The surface this antibody Fv covers on bacterial acyl carrier protein runs from the first helix, through a long loop, to a short helical turn. It is crowded with aspartates and glutamates, with a few nonpolar side chains among them.

Target: MSQSAVYAKLTDVLRDVFDDDELVATPQLTAADVDGWDSLSHIRLVLSVERAFGIKLAAADISGLKNVGEFADLISKRHAA

Starting design: VH: QVQLQESGPGLVKPSETLSLTCTVSGFSLSGYNDHWVRQAPGKGLEWLGVIYAGGSPYYNTPFTSRLTISVDTSKNQFSLKLSSVTAADTAVYYCARYDKKQPFHWGQGTLVTVSS VL: EIVLTQSPDFQSVTPKEKVTITCRASQSVSKYLHWYQQKPDQSPKLLIKHASESLSGIPSRFSGSGSGTDFTLTINSLEAEDAATYYCQQNFWGLRTFGQGTKLEIK

Every structure and binding verdict here comes from computation, not experiment. Numbering is sequential along each chain; binder residues carry VH or VL, and unprefixed residues are the target's. Each variant is compared with its parent, the best design so far.

At the start, VL R96 forms a salt bridge with E22, and VH K100 forms another with D35. The second VH binding loop hydrogen-bonds to D33, while VL Y32, VL F92 and VL W93 lie along the first helix.

What happens with VL N91Y/R96H, both in the third light-chain loop? Predicted binding is reduced. In the parent, the asparagine hydrogen-bonds to R15, D21 and E22, and the arginine holds E22 by both charge and backbone. The variant cannot be placed reliably, so we can only infer that a bulky tyrosine, a shorter and mostly neutral histidine, or both disturb this network.

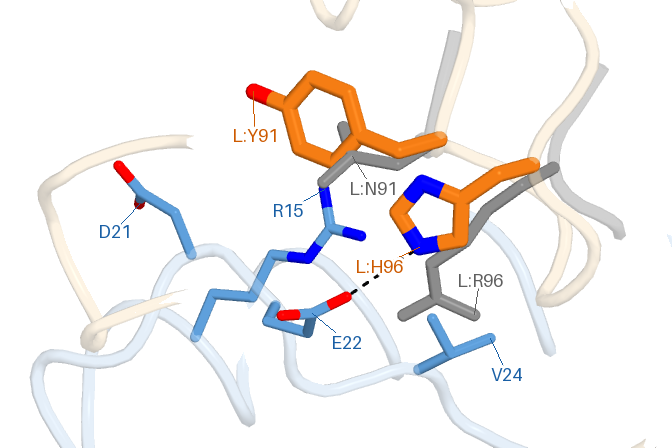
VL N91Y/R96H beside target R15, D21, E22 and V24, with old side chains gray, new ones orange and target residues blue. Dashes in these pictures mark polar contacts in a single prediction; only those that persist from model to model count as bonds in the text.

How does VH Y98F with VL R96L fare? It underperforms in silico. The tyrosine, in the third heavy-chain loop, rests against E22, the arginine's salt-bridge partner. No dependable structure emerges, but phenylalanine lacks the hydroxyl and leucine the charge, which probably leaves that carboxylate short of polar partners.

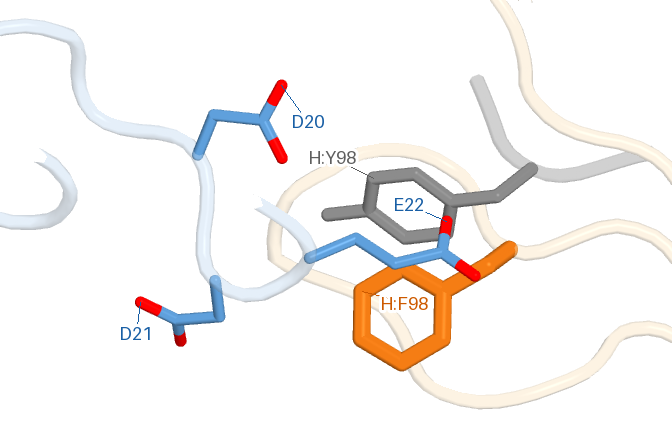
VH Y98F with target D20, D21 and E22.

What about VH G55H with VL W93Y? Predicted binding is essentially unchanged, and the starting design remains the parent. The glycine's backbone hydrogen bond to D33 disappears, and where tryptophan covered S4 and A8, tyrosine only grazes V24. New contacts from VH N33 and VH H35 to E22 may offset these losses.

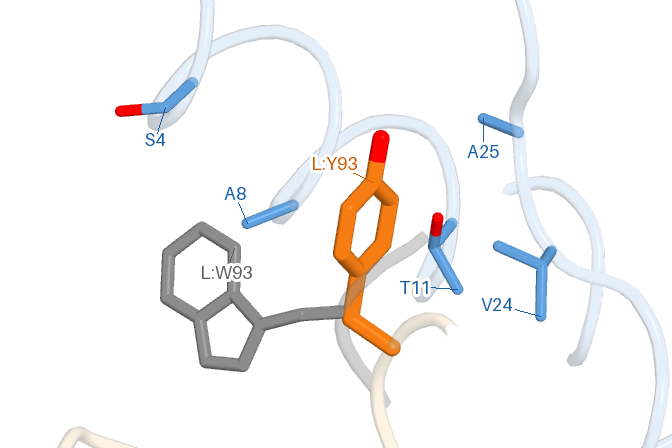
VL W93Y with target S4, A8, T11, V24 and A25.

What would you expect from VH G31H/S56T, in the first and second heavy-chain loops? This variant is predicted to bind much more tightly and becomes the parent. Glycine hardly reached D35, whereas histidine lies against V34 and D35 and hydrogen-bonds to the D35 backbone. Threonine keeps serine's bonds to D33 and trades a bond to the Q28 backbone for packing, while VH K100 engages D35 more fully. Filling the space beside the glycine is a plausible explanation, though the two changes are not tested separately.

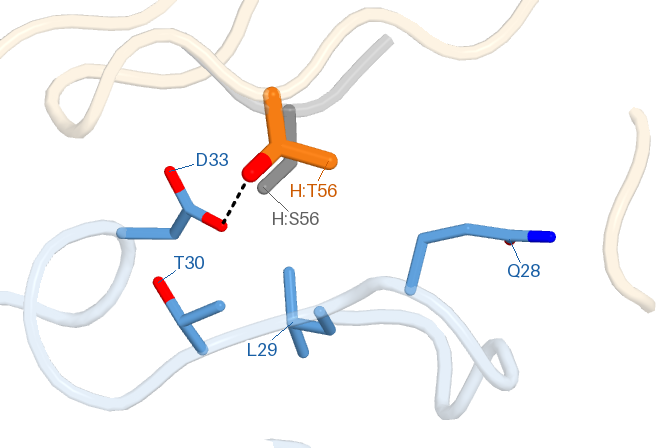
VH S56T with target Q28, L29, T30 and D33.

Where does VL E53T/G94I take us? It outperforms the parent in silico, and both changes are carried forward. Isoleucine settles against V24 and T26, which glycine only brushed, giving their methyl groups a nonpolar neighbor. VH N33, VH H35 and VH Y52 also gain hydrogen bonds to E22. Neither residue at VL 53, in the second light-chain loop, holds a lasting contact, although removing a negative charge may help against so acidic a target.

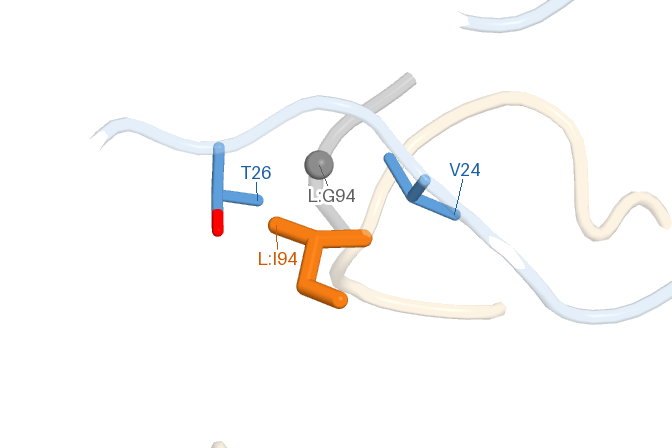
VL G94I with target V24 and T26.

Suppose we make VL Y32D/I94N: what follows? The pair is computed to be strongly unfavorable, and its placement on the target is uncertain. It removes the first light-chain loop's tyrosine, which bonds to D12 and leans on R15, along with the isoleucine covering V24 and T26. Aspartate may be repelled by D12, and polar asparagine may be a poor partner for valine.

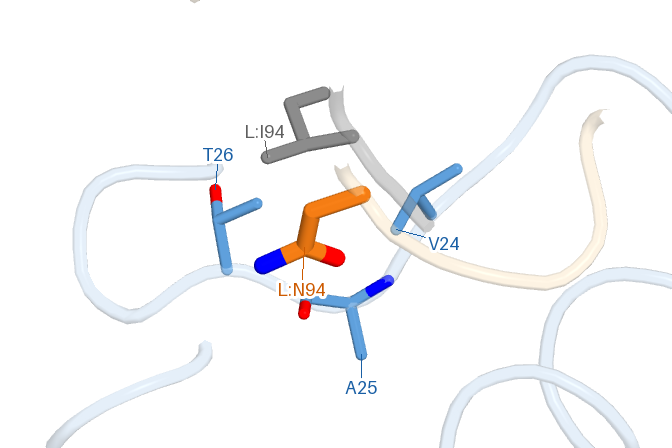
VL I94N with target V24, A25 and T26.

How does VH H31K with VL Y32Q compare? It is inferior by the score. In the parent, histidine hydrogen-bonds to the backbones of A32, V34 and D35; lysine still reaches A32 and D35 but gives up the packing against D33 and V34. Glutamine bonds to R15, replacing tyrosine's packing there and its bond to D12. The fit of the rings may be worth more here than an added positive charge.

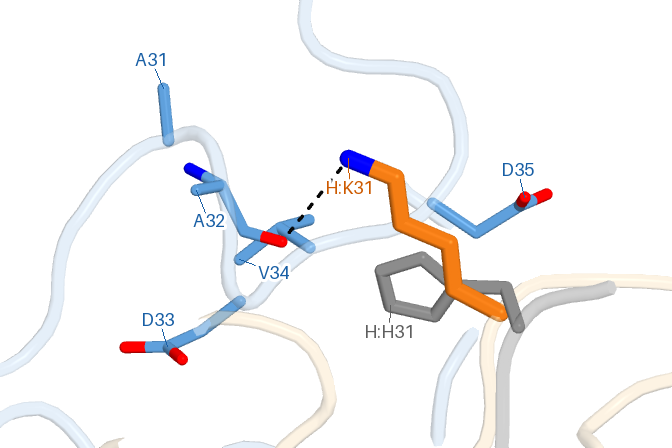
VH H31K with target A31, A32, D33, V34 and D35.

And VH H31D/Y58E? This variant is predicted to bind more weakly. Aspartate still touches D35 and bonds to it through its own backbone, but it brings two negative charges together and lacks histidine's wider reach. In the second heavy-chain loop, tyrosine both packed against T26 and bonded to it, while glutamate only skims T26 and Q28. Repulsion and lost packing could each contribute.

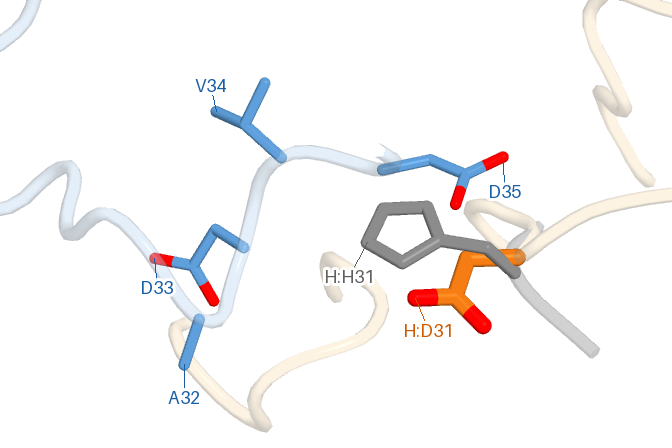
VH H31D with target A32, D33, V34 and D35.

What comes of VH A53S with VL I94G? Predicted binding is reduced. Serine, like alanine before it, makes only glancing contact with A32 and D33. Returning to glycine gives up the packing against V24 and T26, and VH H31 loses some of its hold on V34 and D35. The missing isoleucine is the more visible suspect, but the serine cannot be cleared.

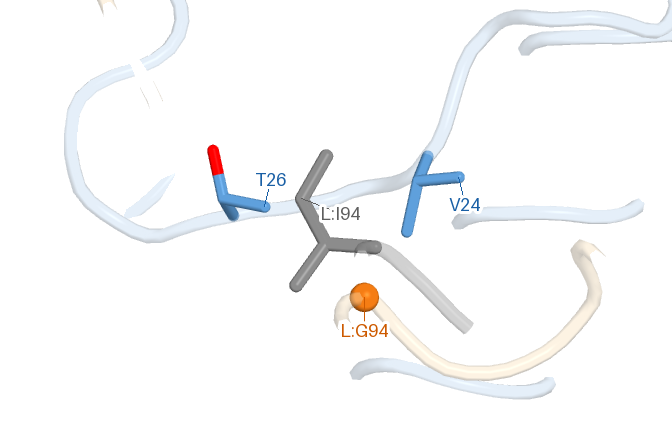
VL I94G with target V24 and T26.

What should VH H35Y/Y98E do? It underperforms in silico by a wide margin. The histidine hydrogen-bonded to E22, and its replacement finds no stable partner. The tyrosine at VH 98 spanned D20, D21 and E22, bonding to the first two, whereas glutamate sets its charge beside that of E22. Exchanging hydrogen-bond donors for an acid in this acidic cluster is the likely cost.

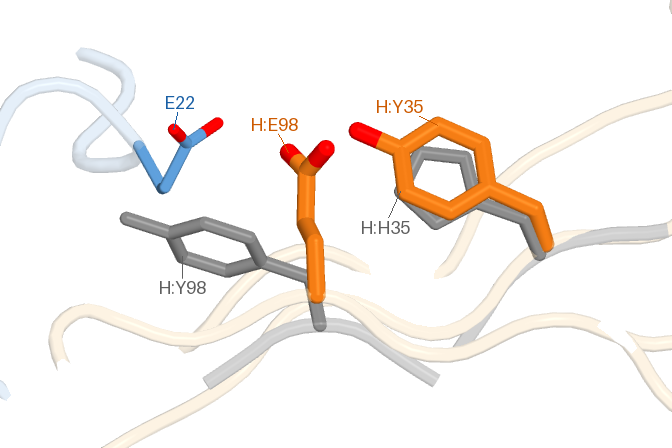
VH H35Y/Y98E with target E22, the parent binder laid onto the variant's pose.

How would you call VL F92L/R96L? Predicted binding is sharply reduced, and no trustworthy arrangement of the complex is found. The parent's phenylalanine lies against A8 and T11, and its arginine pairs with E22. Every variant that has replaced this arginine has fallen behind, which points to the salt bridge, although each carried a second change.

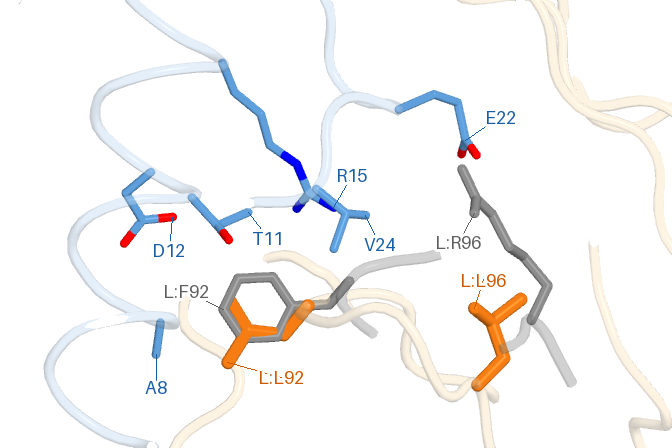
VL F92L/R96L with target A8, T11, D12, R15, E22 and V24.

What if the pairing is VL F92L/I94G instead? The score is about level, so the parent stays. Leucine keeps the contact with T11 but not A8, and glycine again lets go of most of the V24 and T26 patch. The second heavy-chain loop regains contacts with Q28, L29 and D33, while several bonds to E22 go. Since the same glycine did worse alongside VH A53S, either leucine compensates here or the isoleucine matters less than it seemed.

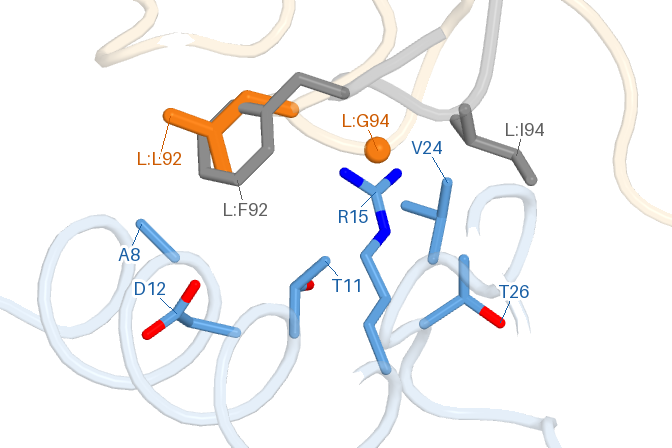
VL F92L/I94G with target A8, T11, D12, R15, V24 and T26.

What does VH N33R with VL F92L bring? It is superior by the score and becomes the new parent. In the first heavy-chain loop, asparagine's hydrogen bond to E22 gives way to an arginine salt bridge with D20. Leucine covers A8 and T11 just as phenylalanine did. Giving another target carboxylate a positive partner is an appealing explanation, though leucine may share the credit.

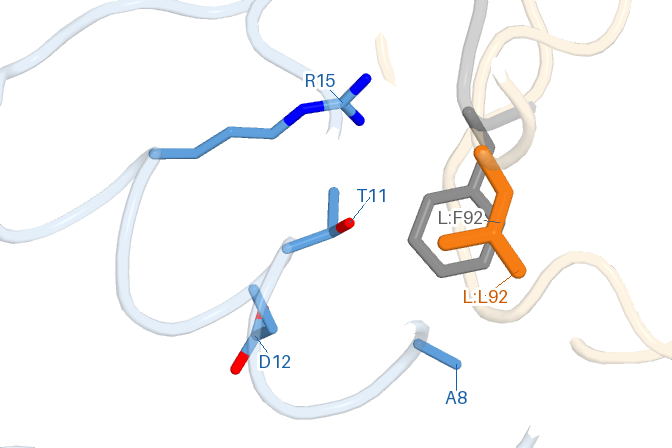
VL F92L with target A8, T11, D12 and R15.

How does the complex respond to VL Y32D/L92Y? These changes are computed to be highly unfavorable, and the binder sits differently on the target. Aspartate keeps none of tyrosine's contacts with D12 and R15, while the new tyrosine at VL 92 meets R44 instead of A8 and T11. Both variants with aspartate at VL 32 do very poorly, consistent with repulsion near D12, though neither isolates it.

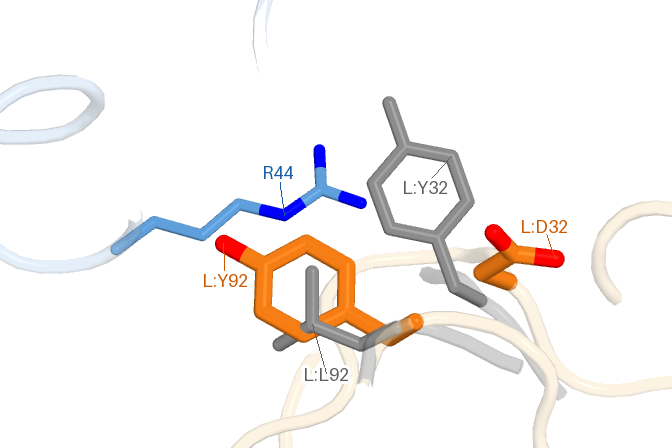
VL Y32D/L92Y with target R44, the parent binder laid onto the variant's pose.

What about VH K100V together with VL Y32R? The variant is predicted to bind far more weakly, with a structure too uncertain to read. In the parent, lysine bridges to D35 and hydrogen-bonds to the backbones of F18 and D35, none of which a valine side chain can do. Arginine at VL 32 would also replace a well-seated ring with a positive charge near R15, so either change could be responsible.

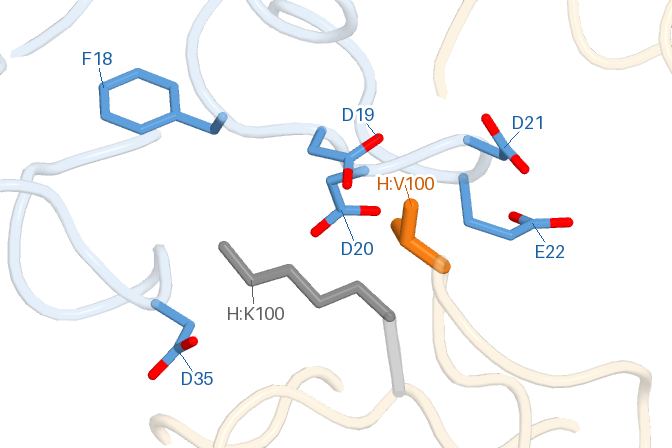
VH K100V with target F18, D19, D20, D21, E22 and D35, the variant laid onto the parent's pose.

Where do you place VH K100R with VL L92F? It underperforms in silico, and the parent is kept. Arginine preserves the D35 salt bridge and the F18 backbone bond and adds contact with D19, but loses lysine's packing against D35 and its bond to that backbone. Phenylalanine touches A8 and T11 as leucine did. These modest differences do not clearly explain the result.

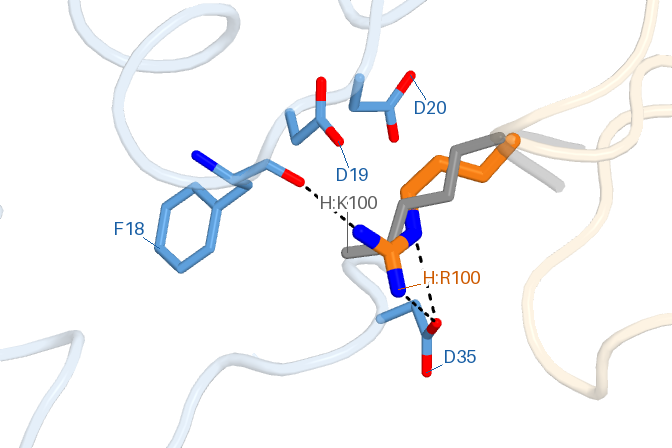
VH K100R with target F18, D19, D20 and D35.

The best design overall therefore carries VH G31H/N33R/S56T and VL E53T/F92L/G94I. Its interface is modelled with confidence, and it is predicted to bind much more tightly than the starting design.

Final design: VH: QVQLQESGPGLVKPSETLSLTCTVSGFSLSHYRDHWVRQAPGKGLEWLGVIYAGGTPYYNTPFTSRLTISVDTSKNQFSLKLSSVTAADTAVYYCARYDKKQPFHWGQGTLVTVSS VL: EIVLTQSPDFQSVTPKEKVTITCRASQSVSKYLHWYQQKPDQSPKLLIKHASTSLSGIPSRFSGSGSGTDFTLTINSLEAEDAATYYCQQNLWILRTFGQGTKLEIK

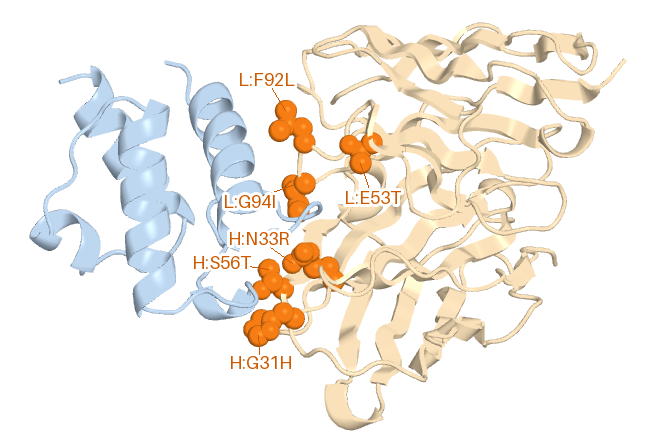
The whole final complex, with the target pale blue, the binder pale orange and side chains that differ from the start as orange spheres.

So what does this target want from a binder? The predictions favor long, positive side chains that reach particular carboxylates: VL R96 for E22, VH K100 for D35 and VH R33 for D20. Around them they favor neutral hydrogen-bonding groups, with VH Y98 and VL N91 at D21 and E22, and rings that both pack and bond, with VH H31 along D33 to D35, VH Y58 at T26 and VL Y32 at D12 and R15. The less polar patches appear to suit aliphatic side chains, VL L92 over A8 and T11 and VL I94 over V24 and T26, though that evidence is softer.

The predictions disfavor acids at VH 31, VH 58, VH 98 and VL 32, and the loss of positive charge at VL 96 or VH 100. Charge alone is not enough, since variants with lysine at VH 31, or arginine at VL 32 or VH 100, also fall behind. All of these changes came in pairs, so each preference is an inference, but together they favor placing positive charge where it fits while preserving the rings around it.